Engineer: The target is a putative small protein from Bacteroidota: MNNTQKIVSVELPSDILLALNSNEAELKSHIKISLALRLFQQQKLTLGKAAQLAGVSRLNFEKLLAENGIPISHLDIDDVYSDSEKLL

The starting binder is a nanobody: QVQLQESGGGLVQAGGSLRLSCAASERNFSILPMGWYRQAPGKEREFVATIVPNGDIDYADSVKGRFTISRDNAKNTVYLQMNSLKPEDTAVYYCAAWRFLPSGFSHYWGQGTQVTVSS

The two are predicted to dock like this:
Amino acid sequence: MNNTQKIVSVELPSDILLALNSNEAELKSHIKISLALRLFQQQKLTLGKAAQLAGVSRLNFEKLLAENGIPISHLDIDDVYSDSEKLL
Amino acid sequence: QVQLQESGGGLVQAGGSLRLSCAASERNFSILPMGWYRQAPGKEREFVATIVPNGDIDYADSVKGRFTISRDNAKNTVYLQMNSLKPEDTAVYYCAAWRFLPSGFSHYWGQGTQVTVSS
Repeated sequence: MNNTQKIVSVELPSDILLALNSNEAELKSHIKISLALRLFQQQKLTLGKAAQLAGVSRLNFEKLLAENGIPISHLDIDDVYSDSEKLL
Repeated sequence: QVQLQESGGGLVQAGGSLRLSCAASERNFSILPMGWYRQAPGKEREFVATIVPNGDIDYADSVKGRFTISRDNAKNTVYLQMNSLKPEDTAVYYCAAWRFLPSGFSHYWGQGTQVTVSS
């Protein structure tokens, strides 16, 4: 089977959805996006793998990074500096 | 600040169909979890459906098989197709959005659209 999805079960406080004024699908999405942002920021995942973990396109993950103030250039700093030299 | 505007409500006979739309004023619409809630007179607002950025969907048990949520990211719009409508579906339907930023977790509501199902 080429599907490598894993299920990890986590117990949360029984009132978490009320406290967040949210629903189960939003919470699941929130958890995956938050983890993906942090692991990308920590340089544990590439941009493509982090987007895959978040369950969104690479373009949408870049929007998430921008909204959260996380620079993309940390992973490819030499390539980014080369391109910026052409603009100076 | 996300602004939401619902449309498509109205009066319909039982067994009929309606399609609600919710236009969002947000340049990053595609990364927002979106949903629908409803509030009947004298009752608490209740969950109807949600669709999240990865495409996962959830429905309240009372509407499964009759209602379908979808989104069009190019038009910044979420839809609720309501089929086989019943008088108990009569309510004001609210569009909702959620956003998590470093400044905090936020949720946003539209002003609502009335759906009235006559027998």

Where do they meet?

Analyst: Every structure and outcome here is a prediction, with no measurement behind it. Numbering is sequential along each chain, not an antibody scheme. The site is mostly helical. The binder's CDR1 loop lies against target Asn60, Lys63, Leu64 and Glu67, while CDR2 covers target Ala25, Ser29 and Gly55. CDR3 reaches target Asn21, Glu26, His30, Glu67 and Asn68, and the framework meets target Asn23.

Engineer: Taking that binder as the template, what does serine 30 to histidine do?

Analyst: Binder Ser30 hydrogen-bonds to target Asn60 and Lys63. With histidine the modelled interaction gets weaker, and no reliable pose emerges. The ring may fit poorly where a small hydroxyl sits.

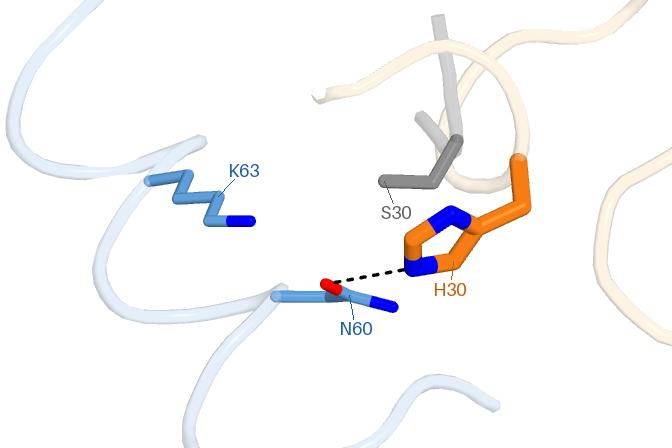
Serine 30 to histidine, with the old side chain gray, the new one orange, and target Asn60 and Lys63 blue. The close-ups each come from a single predicted structure, whose polar contacts are dashed; only those that persist from model to model count as bonds in the text.

Engineer: What about valine 52 to histidine, proline 53 to glutamine and phenylalanine 100 to serine?

Analyst: Val52 rests on target Ala25 and Ser29, Pro53 grazes target Ser29 and Val56, and Phe100 lies against target His30. This mutant is computed to be strongly unfavorable. Its placement is uncertain, though making these nonpolar side chains polar plausibly costs packing.

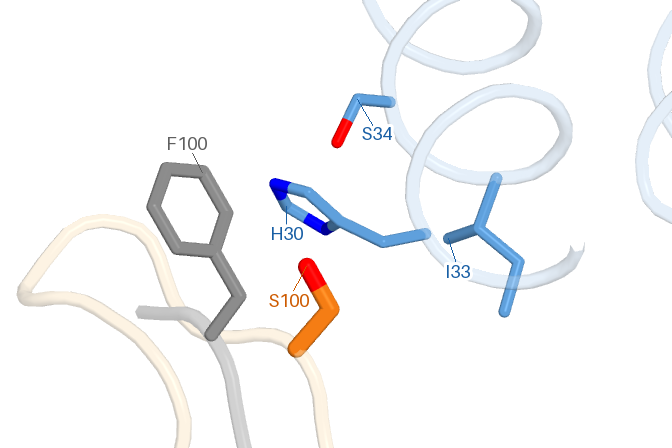
Phenylalanine 100 to serine, beside target His30, Ile33 and Ser34.

Engineer: And asparagine 54 to serine?

Analyst: Asn54 sits against target Gly55. The substitution is predicted to strengthen binding, so it enters the template. Serine touches the same glycine, leaving the gain unexplained by contacts.

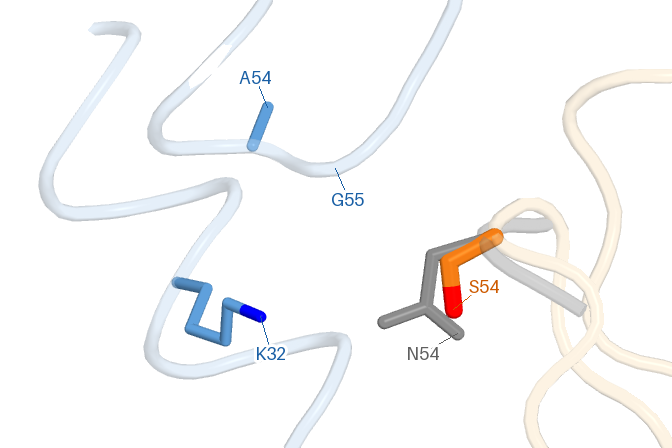
Asparagine 54 to serine, near target Lys32, Ala54 and Gly55.

Engineer: How does serine 30 to glycine fare?

Analyst: The serine still bonds to target Asn60 and Lys63, and replacing it is computed to be unfavorable. Glycine only brushes Asn60, and binder Tyr37 loses its hydrogen bond to target Asn23. The serine hydroxyl probably matters, beyond its small size.

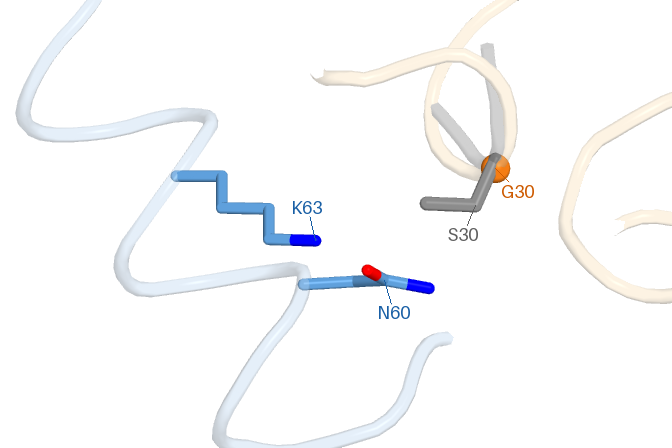
Serine 30 to glycine, with target Asn60 and Lys63.

Engineer: Suppose we change isoleucine 31 to lysine, proline 102 to glutamate and phenylalanine 105 to glutamate.

Analyst: Ile31 nestles among target Asn60, Lys63, Leu64 and Glu67. Pro102 meets target Asn68, and Phe105 meets target Glu26 and His30. The modelled interaction gets much weaker, with no dependable pose. Burying charges where nonpolar groups pack is a likely cost.

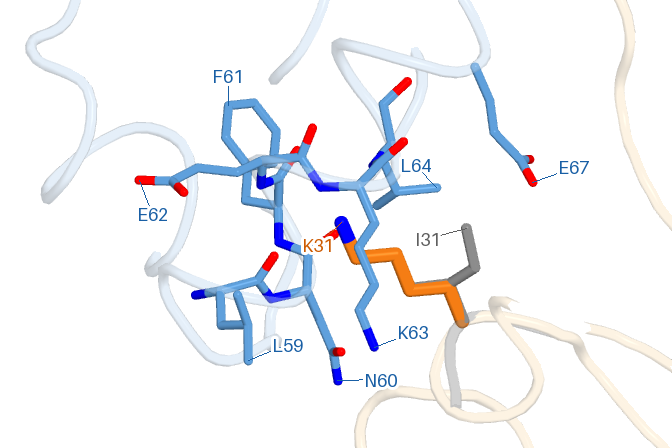
Isoleucine 31 to lysine, laid onto the earlier design's pose, with target residues including Asn60, Lys63, Leu64 and Glu67.

Engineer: What of arginine 99 to lysine, phenylalanine 100 to arginine and leucine 101 to asparagine?

Analyst: Arg99 forms a salt bridge with target Glu67, which Leu101 also touches. In this template Phe100 contacts target His30, Leu37 and Asn68. Together the substitutions are predicted to weaken binding greatly. The mutant cannot be placed reliably, so the cause stays open, but keeping a positive charge at 99 does not protect it.

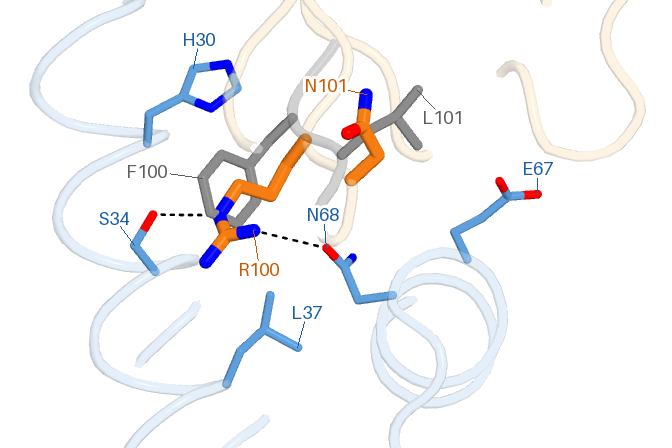
Phenylalanine 100 to arginine and leucine 101 to asparagine, near target His30, Leu37, Glu67 and Asn68.

Engineer: And isoleucine 31 to methionine, valine 52 to leucine and serine 54 to glutamine?

Analyst: Ile31 occupies the patch around target Leu64, Val52 covers target Ala25 and Ser29, and Ser54 touches target Gly55. The combination is computed to be highly unfavorable and gives no trustworthy pose. Every replacement is longer, so crowding is possible, but none can be blamed individually.

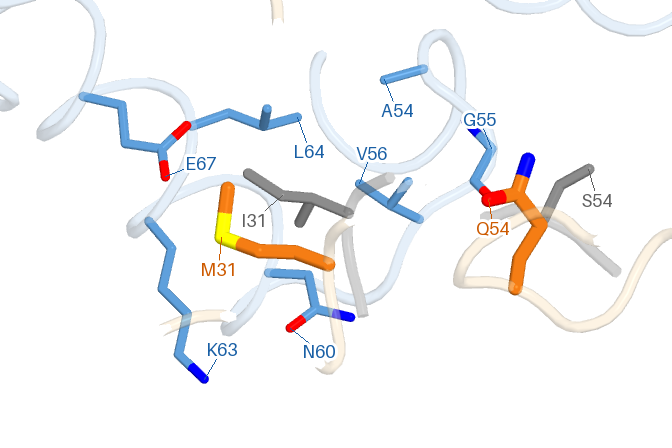
Isoleucine 31 to methionine and serine 54 to glutamine, with target Gly55, Asn60, Lys63, Leu64 and Glu67.

Engineer: What happens with tryptophan 98 to lysine, proline 102 to leucine and histidine 107 to glutamate?

Analyst: Trp98 hydrogen-bonds to the backbone of target Asn21 and leans on target Ser22 and Glu26. Pro102 touches target Asn68, and His107 bonds to target Asn21. The modelled interaction gets stronger, and all three join the template.

Lys98 keeps the backbone bond and adds a salt bridge to target Glu26. Leu102 reaches target Ser34 and Leu37, its backbone bonding to target Asn68, while Glu107 only skims Asn21. Binder Asp58 gains a bond to the backbone of target Glu24, although Tyr37 loses its bond to target Asn23 and Phe105 leaves target His30. The new charge pair and leucine packing may outweigh those losses.

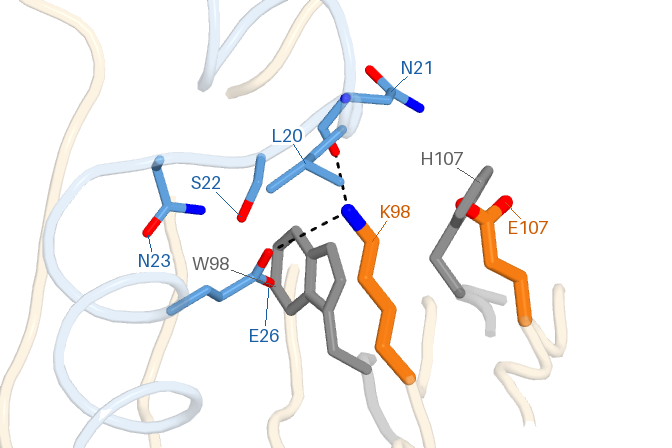
Tryptophan 98 to lysine and histidine 107 to glutamate, beside target Asn21, Ser22 and Glu26.

Engineer: How about proline 53 to serine, serine 54 to asparagine and serine 103 to glutamine?

Analyst: Pro53 lightly touches target Ser29 and Val56, Ser54 rests on target Gly55, and Ser103 has no consistent partner. This set is predicted to weaken binding sharply. Ser53 makes only glancing contacts, Asn54 loosens from Gly55, and Gln103 remains free. Such small shifts hardly explain the drop, though losing proline's rigidity might contribute.

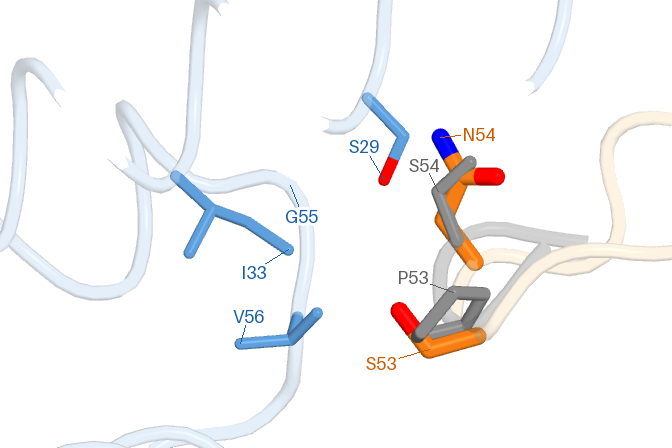
Proline 53 to serine and serine 54 to asparagine, with target Ser29, Ile33, Gly55 and Val56.

Engineer: And asparagine 28 to glutamate, aspartate 58 to histidine and leucine 102 to glutamine?

Analyst: Asn28 touches target Lys63 and bonds to target Glu67. Asp58 meets target Asn23 and the Glu24 backbone, and Leu102 lies on target Ser34 and Leu37. The modelled interaction gets far weaker. Glu28 gains a salt bridge to target Lys63 and Gln102 a hydrogen bond to target Gln41, but His58 scarcely reaches the target. The new polar pairs apparently cannot repay the lost packing and hydrogen bonds.

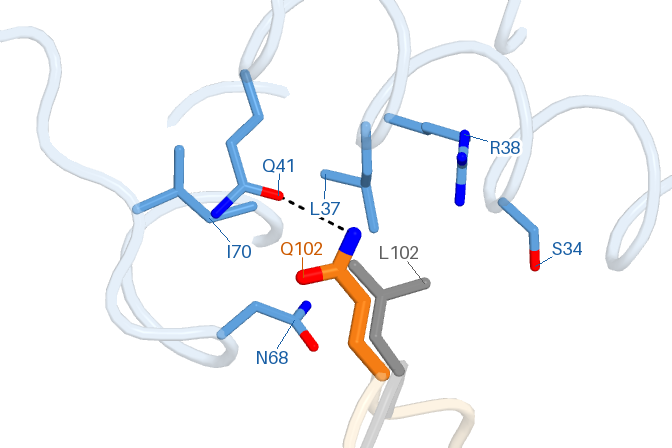
Leucine 102 to glutamine, near target Ser34, Leu37, Gln41 and Asn68.

Engineer: What does isoleucine 57 to threonine do?

Analyst: Ile57 only grazes target Ala25. Predicted binding is about the same, and the template stays. Threonine grazes the same residue, suggesting a peripheral position.

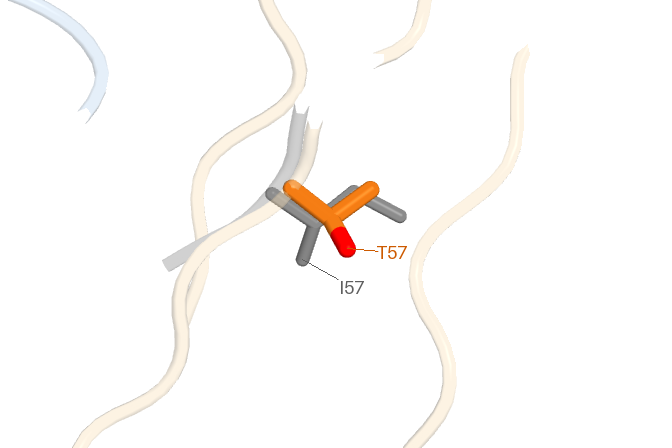
Isoleucine 57 to threonine, with no target residue close enough to draw.

Engineer: Take asparagine 28 to threonine, proline 33 to serine and leucine 101 to serine.

Analyst: Asn28 contacts target Lys63 and Glu67, Pro33 now lacks a regular partner, and Leu101 leans on target Glu67. The mutant is computed to be roughly neutral and is not kept. Thr28 preserves the hydrogen bond to Glu67, while Ser33 and Ser101 brush target Glu26 and Asn68, respectively. These positions seem tolerant of small polar residues.

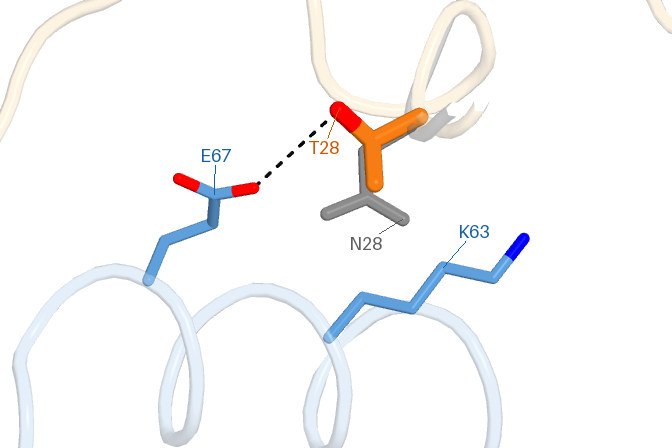
Asparagine 28 to threonine, beside target Lys63 and Glu67.

Engineer: What about serine 54 to glutamine, phenylalanine 100 to histidine and leucine 101 to lysine?

Analyst: The old residues rest on target Gly55, His30 and Glu67, respectively. The combination is computed to be favorable and becomes the template. Gln54 hydrogen-bonds to target Ser29 and the backbone of target Ala54, and lies along target Gly55 and Val56. His100 keeps a ring against target His30, while Lys101 makes only faint contacts. Glutamine's reach is a plausible source of the gain, though no mutant isolates it, and it also appears in the unfavorable set with Met31 and Leu52.

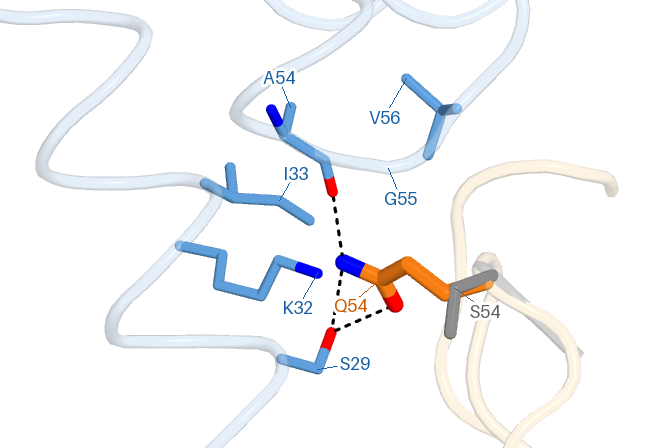
Serine 54 to glutamine, with target Ser29, Ala54, Gly55 and Val56.

Engineer: And asparagine 28 to glutamine, valine 52 to serine and lysine 98 to glutamate?

Analyst: Asn28 touches target Lys63, Val52 covers target Ala25, Glu26 and Ser29, and Lys98 pairs with target Glu26 and the Asn21 backbone. These substitutions are predicted to weaken binding severely, leaving no credible pose. Glu98 would probably repel target Glu26, and serine may not supply valine's packing.

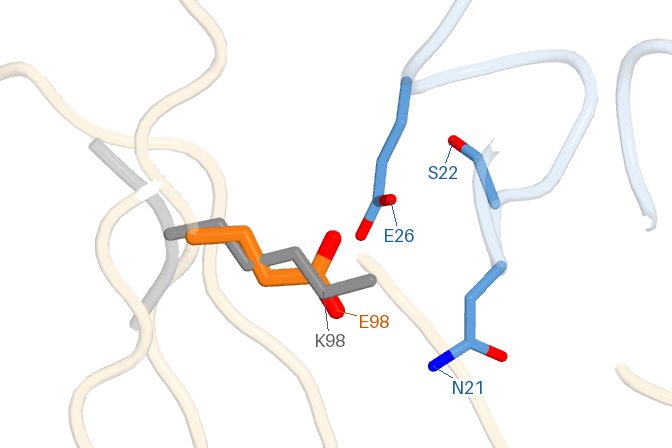
Lysine 98 to glutamate, laid onto the earlier design's pose, near target Asn21, Ser22 and Glu26.

Engineer: How does aspartate 58 to glutamate compare?

Analyst: Asp58 sits on target Asn23 and bonds to the backbone of target Glu24. The modelled interaction is essentially unchanged, so aspartate stays. Glu58 adds a bond to the backbone of target Ala25, but binder Thr50 loses its packing against target Glu26. The changes may cancel.

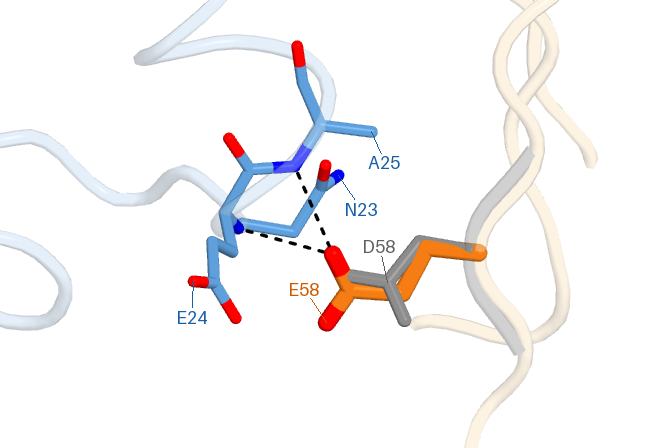
Aspartate 58 to glutamate, beside target Asn23, Glu24 and Ala25.

Engineer: And aspartate 56 to tyrosine?

Analyst: Asp56 makes a salt bridge with target Lys28. Predicted binding holds about level, and the template is unchanged. Tyrosine spreads over target Ala25, Lys28, Ser29 and Lys32, apparently trading the charge pair for packing of similar value.

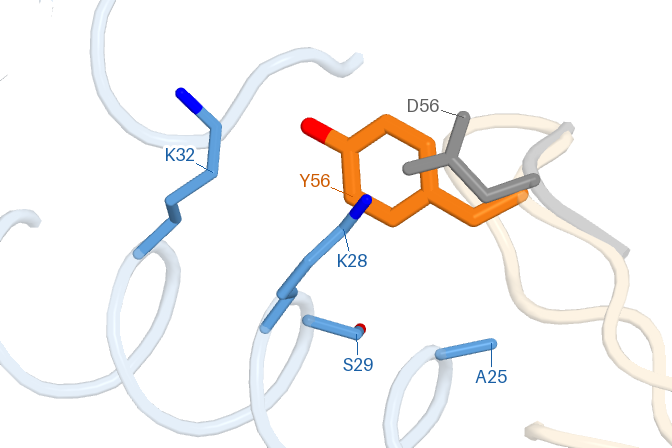
Aspartate 56 to tyrosine, with target Ala25, Lys28, Ser29 and Lys32.

Engineer: What follows from serine 30 to leucine, aspartate 58 to tryptophan and arginine 99 to tyrosine?

Analyst: Ser30 bonds to target Asn60 and Lys63, Asp58 bonds to the target Glu24 backbone, and Arg99 pairs with target Glu67. This mutant is computed to be very unfavorable. Leu30 finds no lasting contact, Trp58 lies on target Asn23 and Glu24, and Tyr99 on target Leu64 and Glu67. Binder Lys101 takes over the salt bridge, but that and the aromatic packing seem not to replace the original polar contacts.

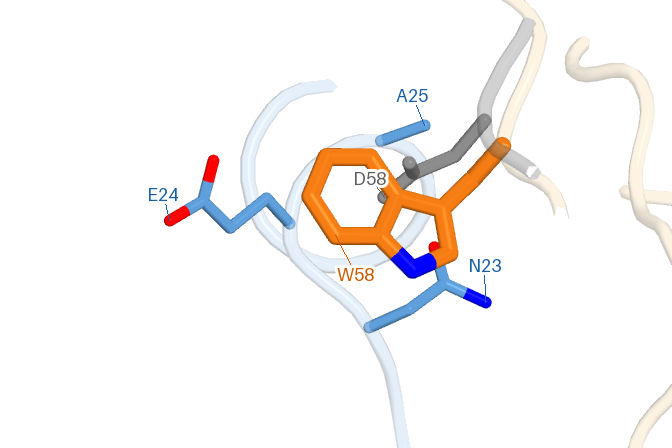
Aspartate 58 to tryptophan, near target Asn23, Glu24 and Ala25.

Engineer: Consider threonine 50 to tyrosine, glutamine 54 to tyrosine and arginine 99 to histidine.

Analyst: Thr50 touches target Asn23 and bonds to target Glu26, Gln54 bonds to target Ser29 and Ala54, and Arg99 bridges to target Glu67. The modelled interaction gets much weaker, and the pose is unresolved. The tyrosines may crowd CDR2, and a mostly neutral histidine is probably a poor stand-in for arginine.

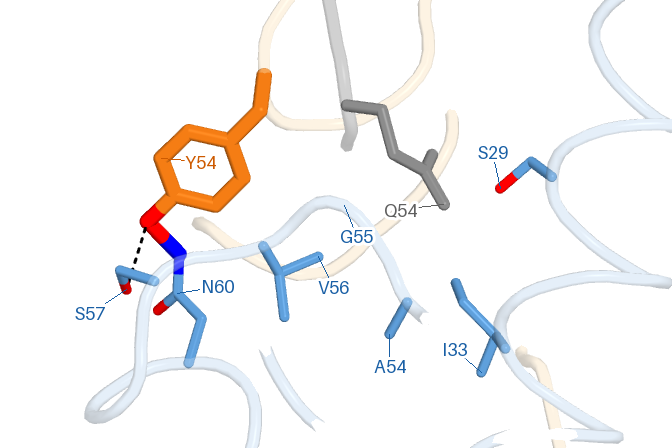
Glutamine 54 to tyrosine, with target residues including Ser29, Ala54, Gly55 and Val56.

Engineer: What about serine 30 to histidine, proline 53 to isoleucine and leucine 102 to tryptophan?

Analyst: Ser30 bonds to target Asn60 and Lys63, Pro53 skims target Ser29 and Val56, and Leu102 meets target Leu37 and Asn68. The set is predicted to weaken binding greatly. Binder His30 bonds only to Asn60, Ile53 presses on target Val56 and Asn60, and Trp102 covers target Leu37, Arg38, Asn68 and Ile70. Meanwhile Asp56 loses its salt bridge to target Lys28, and Thr50 its packing against target Glu26. The added bulk may shift the binder out of position.

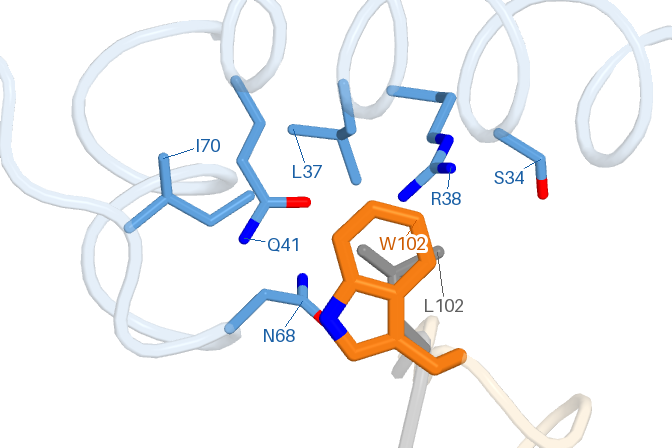
Leucine 102 to tryptophan, beside target Leu37, Arg38, Asn68 and Ile70.

Engineer: Which design ranks best overall?

Analyst: The template carrying Gln54, Lys98, His100, Lys101, Leu102 and Glu107. Its modelled interaction is far stronger than the starting binder's, and its interface is predicted with confidence. Its sequence is: QVQLQESGGGLVQAGGSLRLSCAASERNFSILPMGWYRQAPGKEREFVATIVPQGDIDYADSVKGRFTISRDNAKNTVYLQMNSLKPEDTAVYYCAAKRHKLSGFSEYWGQGTQVTVSS

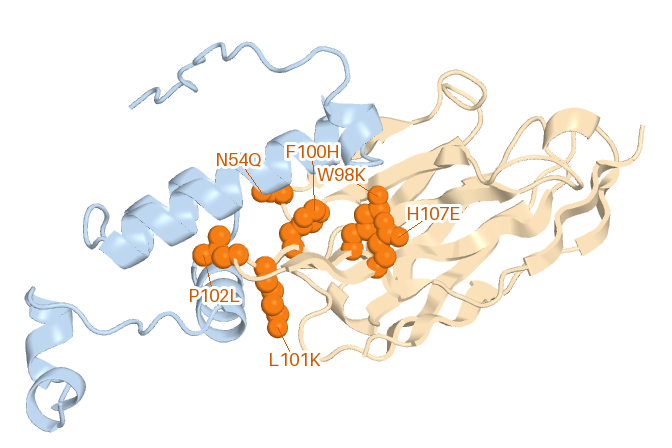
The whole final complex, with the target pale blue, the binder pale orange and side chains that differ from the start as orange spheres.

Engineer: So what does this target want from a binder?

Analyst: In CDR1, the predictions favor serine at 30, bonding to target Asn60 and Lys63, beside a nonpolar Ile31. In CDR2 they favor compact Thr50 and Val52, proline at 53, and a glutamine at 54 that reaches target Ser29. Position 58 accepts either acidic residue, and 56 takes aspartate or tyrosine. In CDR3 they favor positive Lys98 and Arg99 facing target Glu26 and Glu67, a ring at 100 against target His30, and leucine at 102 against target Leu37.

They disfavor losing the hydroxyl at 30, and combinations that put a charge at 31, reverse the charge at 98, replace Val52 or Pro53, or bring large aromatics to 50, 54, 58 or 102. Most of these preferences come from grouped substitutions, so each position's share remains an inference.